The target was a DUF2007 domain-containing protein from unclassified Alphaproteobacteria, possibly a single domain of a longer chain, and the binder was a 126-residue nanobody.

Target sequence: MNLHSTEIRVGDSDLVLQMSRMREWLDSRRFEPAVFRYQHVDSSVVIQVDFAAEEQATAFAREFRGKLVR

Starting nanobody: QVQLVESGGGLVQAGDSLRLSCAASGRTSSILVLGWFRQALGKEREFVAVINLVFGRTYYTDSVKGRFTISRDNAKNTVYLQMNSLKPEDTAVYYCARSRDFDDAKYPSASEYDYWGQGTQVTVSS

A model of the two together, with the target as the first chain:
Amino acid sequence: MNLHSTEIRVGDSDLVLQMSRMREWLDSRRFEPAVFRYQHVDSSVVIQVDFAAEEQATAFAREFRGKLVR
Amino acid sequence: QVQLVESGGGLVQAGDSLRLSCAASGRTSSILVLGWFRQALGKEREFVAVINLVFGRTYYTDSVKGRFTISRDNAKNTVYLQMNSLKPEDTAVYYCARSRDFDDAKYPSASEYDYWGQGTQVTVSS
């Protein structure tokens, strides 16, 4: 299975707001991530969202100022 | 500064259902991931189920898949564990816990949870 991974870094204090925006954005487009995870790293939170479709991963990464991860 | 209180435990017969509740209070705006663990007498605490409250993503240990359902009530800051088709092996103290992190691709360990409730006893007799 080929998944297209995105990585977004946010400040700890922004986590709830950014995750809420991500859910709303995904729901409005009917995008369904295959994998979702996040973890705290130092003072930041790294959010990883994987998609089966590359187009969805590219659009998500652009919208949330993240990157595609190899 | 988060308090978690479990309720809904009790004594039931094999095949019965129970619904556990986990009520969260305090700084609930920081609660994004809640899980259920259980501990049988003389055993280590084991993972049961977890939910991410923003994305609604869930994960279950294999032994409860298809029988247990974790869910939330947004209006009450409450998470539920619906336990159907209970077996004597499900007898344990059930704990609600909060995790700072979430990963729906991995089986989470108890060490990833930093706030714990007091527990509620579930006893399933044959």

The site had two sides: a helical face running from the target's D12 to L26, and a strand running from A34 to H40, with the E32–P33 loop between them and V49 on another strand. Numbering is sequential along each chain, not an antibody scheme.

At the start, the nanobody's L32 in CDR1 and its V54 and F55 in CDR2 rested against the helix, while CDR3 residues 100 to 105 lay along the strand. Each round mutated the best design so far, called the template. All structures were modelled, and every statement about binding is a prediction from those models, not a measurement.

## Round 1: N52H, V54Y, A105E

Together, N52H and V54Y in CDR2 and A105E in CDR3 were computed to be strongly favorable. The binder's N52 had only grazed the target, whereas H52 packed against the target's F36. Y54 traded the target's M19 and R23 for V16 and S20. E105 kept alanine's contact with the target's V35 and added a salt bridge to R37, and the binder's R57 gained one to the target's E32. No single mutation could be credited, and all three entered the template.

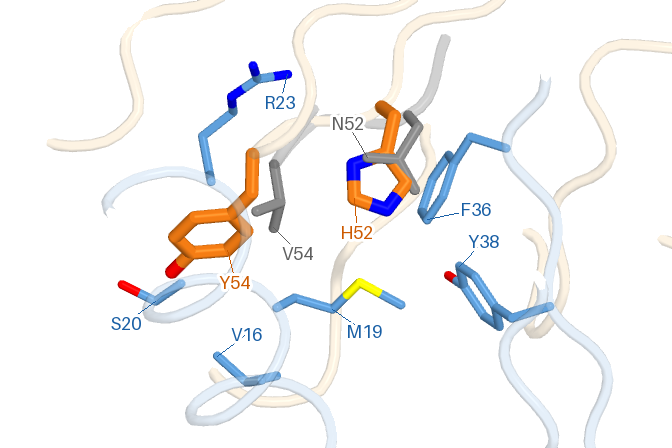
V54Y and N52H by the target's V16, M19, S20, R23, F36 and Y38, with old side chains gray, new ones orange and target residues blue. Throughout, dashed lines are the polar contacts of just the one model drawn; only those that persist from model to model count as bonds in the text.

## Round 2: F55W

F55W, in CDR2, was computed to be favorable. Phenylalanine had sat among the target's M19, M22, R23, L26 and F36. Tryptophan kept all these neighbors and hydrogen-bonded to the backbone of M19, though a backbone bond to R23 disappeared. The binder's H52 also gained a hydrogen bond to the target's Y38. The indole probably suited this largely hydrophobic pocket by offering both a broader ring and an NH donor. W55 was carried forward.

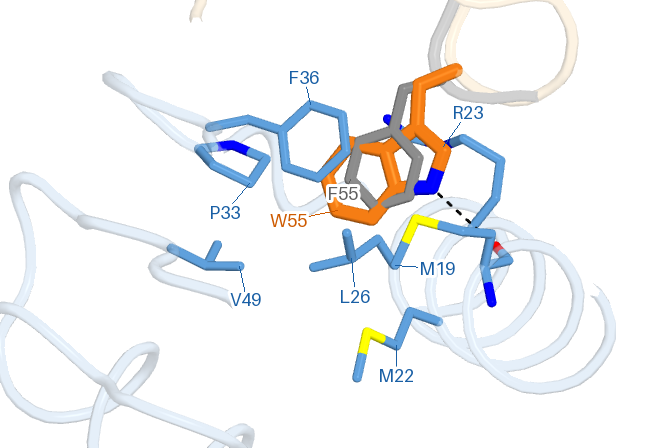
F55W among the target's M19, M22, R23, L26, P33, F36 and V49.

## Round 3: Y54V

Restoring the original valine with Y54V was computed to be favorable. Tyrosine had lain across the target's V16, M19 and S20; valine touched M19 and R23, and the binder's W55 now reached the target's V49. The smaller side chain may have let its neighbor settle deeper. The template now carried H52, W55 and E105, with valine back at 54.

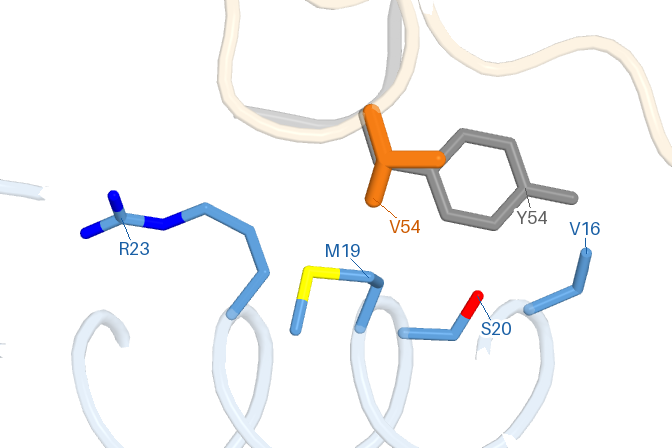
Y54V beside the target's V16, M19, S20 and R23.

## Round 4: V33A, W55F, D104E

The combination of V33A, W55F and D104E was computed to be strongly unfavorable. Binder position 33 only brushed the target's Y38, before and after. F55 lacked tryptophan's hydrogen bond to the target's M19 and its reach to P33 and V49, while E104 kept the bonds to the target's F36 backbone but lost V35. Round 2 suggested that removing tryptophan contributed, but the other mutations' shares were unknown. The template stayed.

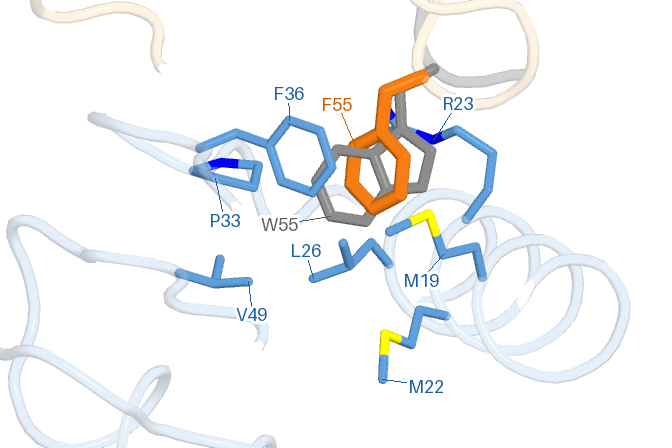
W55F with the target's M19, M22, R23, L26, P33, F36 and V49.

## Round 5: L32I, R57W, D101L

L32I, R57W and D101L, one in each CDR, were computed to be highly unfavorable as a set. The binder's I32 added the target's M19 and Y38 to leucine's contacts, and CDR1 made new polar links to the helix. But W57 found no lasting partner, giving up arginine's salt bridge to the target's E32, and L101 could not reproduce aspartate's hydrogen bonds to the target's H40. These losses may have outweighed the gains. None of the three was kept.

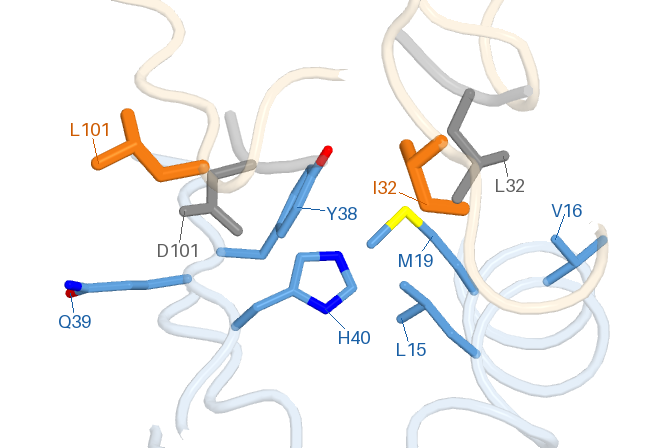
L32I and D101L near the target's L15, V16, M19, Y38, Q39 and H40.

## Round 6: R100S, D103S, E105T

Making R100S, D103S and E105T together in CDR3 was computed to be strongly unfavorable, and the nanobody could no longer be placed reliably. In the template, R100 formed a salt bridge with the target's D12, while D103 and E105 both met the target's R37. Removing three charges plausibly undid that complementarity, although there were no trustworthy new contacts to inspect.

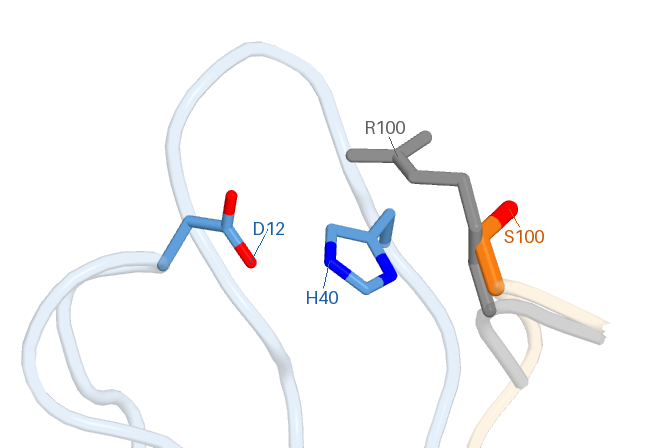
R100S, laid onto the template's pose, with the target's D12 and H40.

## Round 7: S29A

S29A, in CDR1, was computed to be neutral. Serine and alanine both merely skimmed the target's V16, so the hydroxyl seemed to contribute little. The template kept serine.

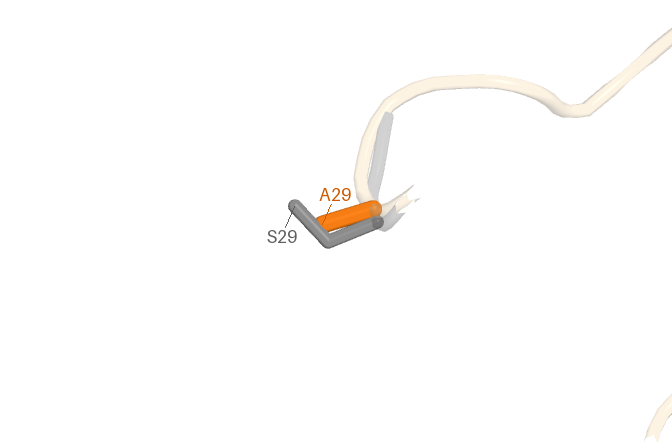
S29A, with no target residue near enough to draw.

## Round 8: R100Y

On its own, R100Y was computed to be very unfavorable, and it was dropped. Tyrosine still leaned on the target's H40, but arginine's hydrogen bonds to that residue and its salt bridge to D12 were gone. This part of the site apparently needed a long, positively charged donor, which a neutral ring could not replace.

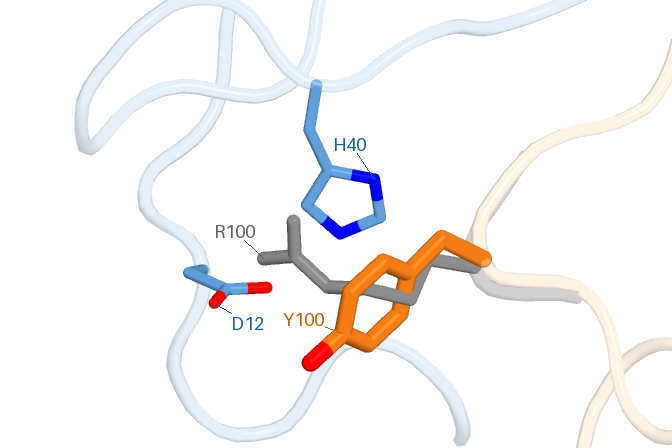
R100Y beside the target's D12 and H40.

## Round 9: V54F

V54F was computed to be unfavorable, so valine remained. Like tyrosine earlier, phenylalanine lay on the target's V16, M19 and S20 and left R23, and the binder's W55 lost the target's V49. With two aromatics behaving alike, the likely problem was ring bulk next to the tryptophan, rather than tyrosine's hydroxyl.

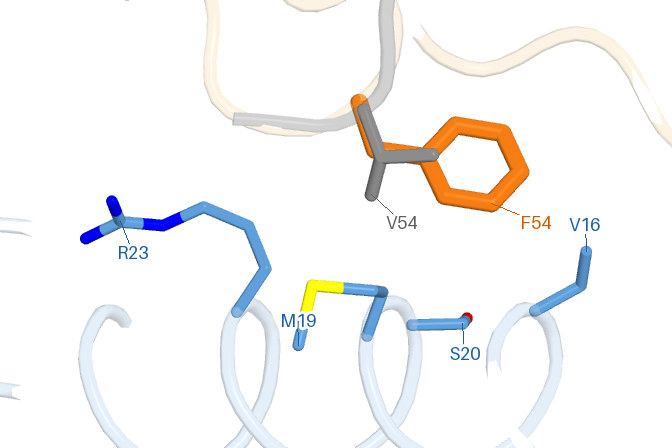
V54F against the target's V16, M19, S20 and R23.

## Round 10: F102I

In CDR3, F102I was computed to be strongly unfavorable, leaving no dependable model of the complex. The template's F102 packed against the target's F36 and Y38 and paired with Y38 backbone to backbone. Isoleucine is hydrophobic too, so the flat aromatic shape probably mattered among those rings. Phenylalanine stayed.

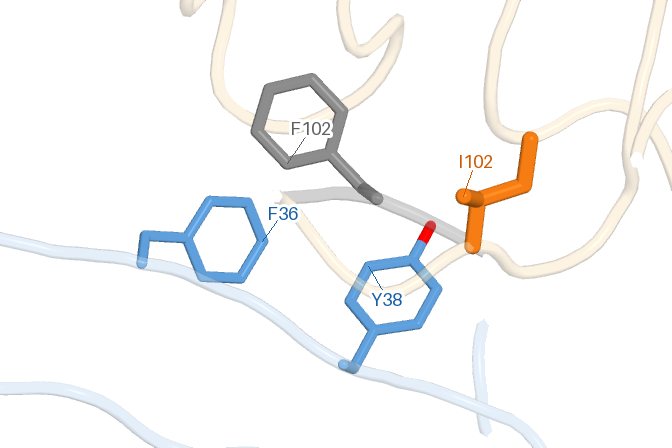
F102I, superimposed on the template's pose, with the target's F36 and Y38.

## Round 11: S29Q

The mutation S29Q was computed to make no real difference and was not adopted. Despite its length and its amide, glutamine made only the same glancing contact with the target's V16.

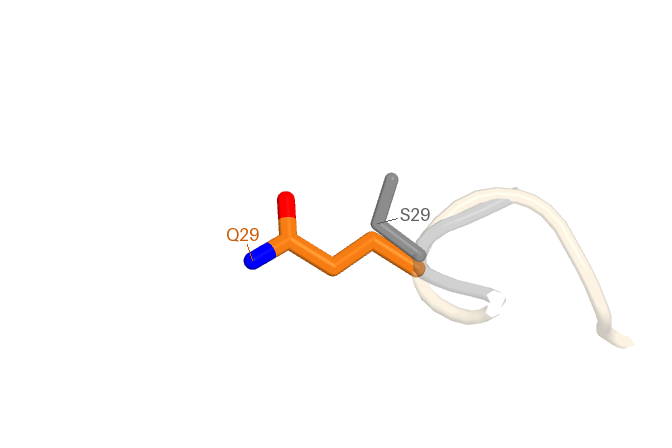
S29Q, with no target residue within drawing range.

## Round 12: R57E

Reversing a CDR2 charge with R57E was computed to be highly unfavorable. Arginine had bridged to the target's E32, hydrogen-bonded to the P33 backbone and packed on F36, despite lying near the like-charged R23. Glutamate held no stable contact. It could not donate that hydrogen bond and would be expected to repel the target's E32. The template was unchanged.

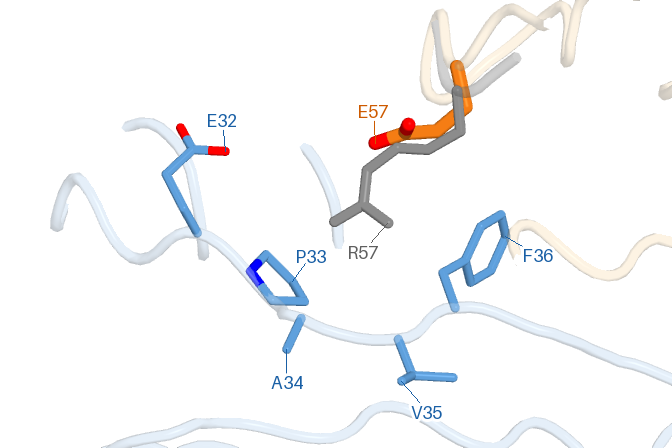
R57E near the target's E32, P33, A34, V35 and F36.

## Round 13: L32K

L32K, in CDR1, was computed to be strongly unfavorable. Leucine had covered the target's L15 and V16, whereas lysine kept only V16. Farther off, the binder's W55 lost its packing on the target's M19, and R57 its packing on F36. A charge on this nonpolar patch may have unsettled the wider interface, and leucine was retained.

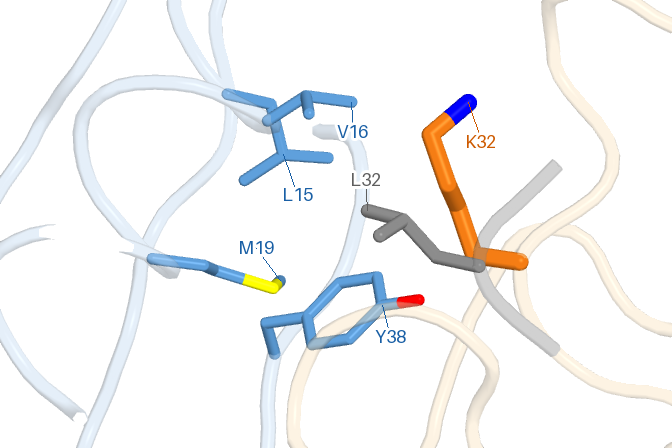
The binder's L32K by the target's L15, V16, M19 and Y38.

## Round 14: L32E

The opposite charge, L32E, was also computed to be strongly unfavorable. The new glutamate touched the target's V16 and M19 but, like lysine, lost L15. Since both signs fared poorly, the patch seemed to prefer an uncharged, hydrophobic partner.

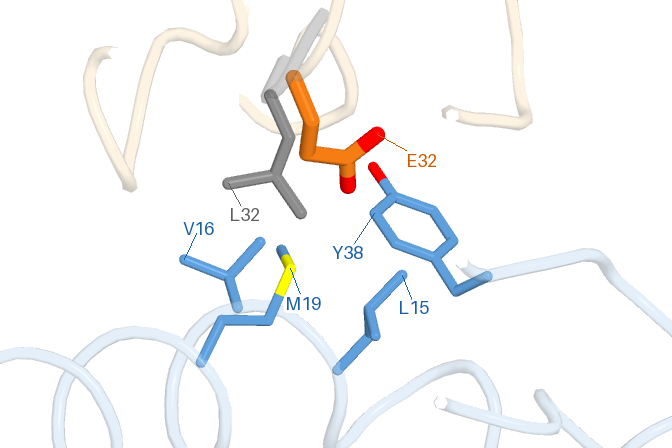
The binder's L32E by the target's L15, V16, M19 and Y38.

## Round 15: D103F

D103F, in CDR3, was computed to be very unfavorable and was set aside. Phenylalanine kept aspartate's packing on the target's R37 and added Q39, so the contacts did not explain the result. Losing a negative charge near R37 was one possibility, although D103 had no modelled salt bridge.

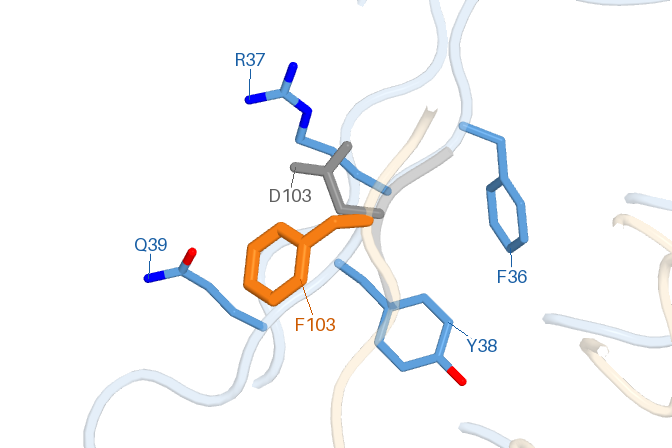
D103F alongside the target's F36, R37, Y38 and Q39.

## Round 16: S29L

For S29L, the effect was computed to be neutral, and serine again stayed. Leucine scarcely met the target's V16. Small, polar and hydrophobic replacements had now behaved alike, suggesting that this position lay at the fringe of the interface.

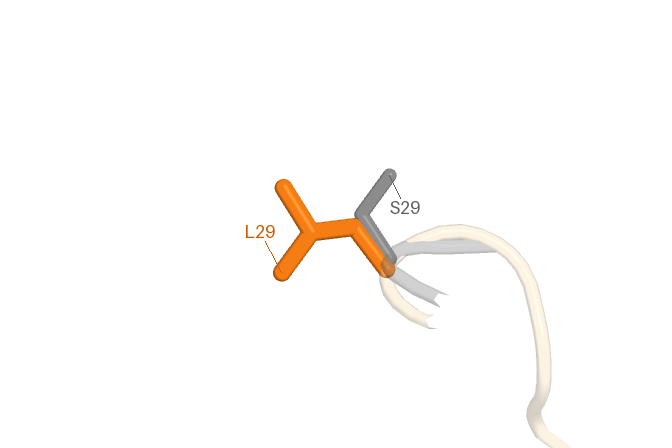
S29L, with no target residue close enough to appear.

## Round 17: D103T

D103T was computed to be strongly unfavorable, leaving the template as it was. Threonine made only marginal contact with the target's R37, and the binder's E105 lost both its salt bridge to R37 and its packing on V35. A small polar residue thus served no better than a large nonpolar one, pointing to aspartate's charge or its influence on loop shape.

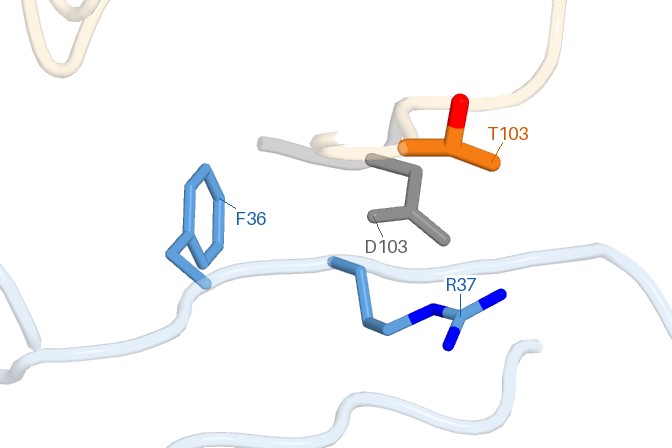
D103T next to the target's F36 and R37.

## Round 18: L32Y, V33P, D103R

Combined, L32Y, V33P and D103R were computed to be highly unfavorable, and no convincing binding pose emerged. Tyrosine may have crowded the target's L15 and V16, proline may have bent CDR1, and arginine would have brought a like charge toward the target's R37. These causes could not be separated, and none of the mutations was kept.

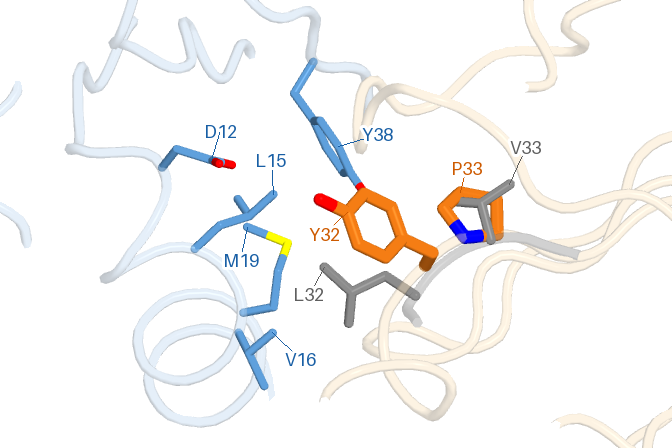
L32Y and V33P, laid onto the template's pose, with the target's D12, L15, V16, M19 and Y38.

## Round 19: R57K

R57K was computed to be strongly unfavorable. Lysine preserved the charge but kept no consistent hold on the target's E32, P33 or F36, and the binder's H52 lost the target's M19 and Y38. Given that glutamate and tryptophan had also lost contact here, arginine's flat guanidinium group, with its several donors, seemed to matter beyond charge alone.

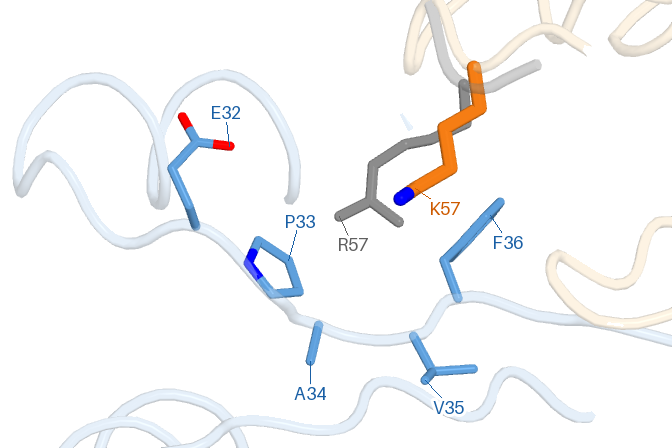
R57K near the target's E32, P33, A34, V35 and F36.

## The resulting design and what the target favors

The best design was the template from round 3, carrying N52H, F55W and A105E. It was computed to be far more favorable than the start, with a confidently predicted interface.

Final nanobody: QVQLVESGGGLVQAGDSLRLSCAASGRTSSILVLGWFRQALGKEREFVAVIHLVWGRTYYTDSVKGRFTISRDNAKNTVYLQMNSLKPEDTAVYYCARSRDFDDEKYPSASEYDYWGQGTQVTVSS

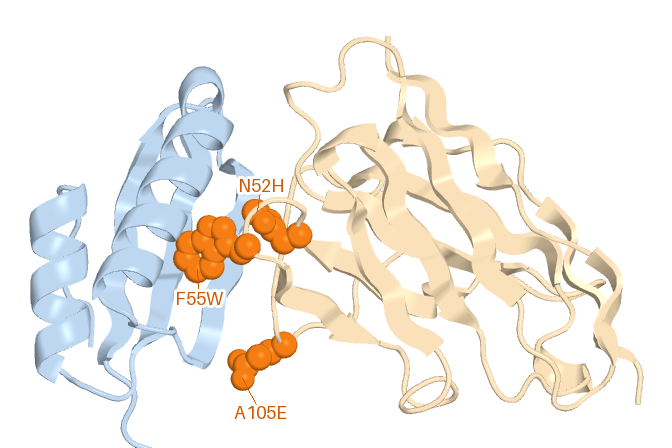
The final complex, target pale blue and binder pale orange, with side chains that differ from the start as orange spheres.

On the helical side, the predictions favored tryptophan at binder position 55, filling the pocket around the target's M19, M22, L26, F36 and V49, with a compact valine beside it at 54. They favored a hydrophobic leucine at 32 against the target's L15 and V16. Binder position 29 was indifferent to every replacement tried.

Toward the strand, they favored an aromatic ring at binder position 102 against the target's F36 and Y38, aspartate at 103 by R37, and an arginine at each end: 57 for the target's E32 and P33, and 100 for D12 and H40. The binder's H52 and E105 added contacts to the target's Y38 and R37, and its D101 and D104 hydrogen-bonded to the strand's backbone, but none of these four was tested alone.

The predictions argued against aromatic bulk at binder position 54, a charge at 32, and replacing R57, R100, F102 or D103. Even substitutes that kept charge or hydrophobicity could be unfavorable, so the modelled interface appeared to depend on side-chain shape as well as chemistry.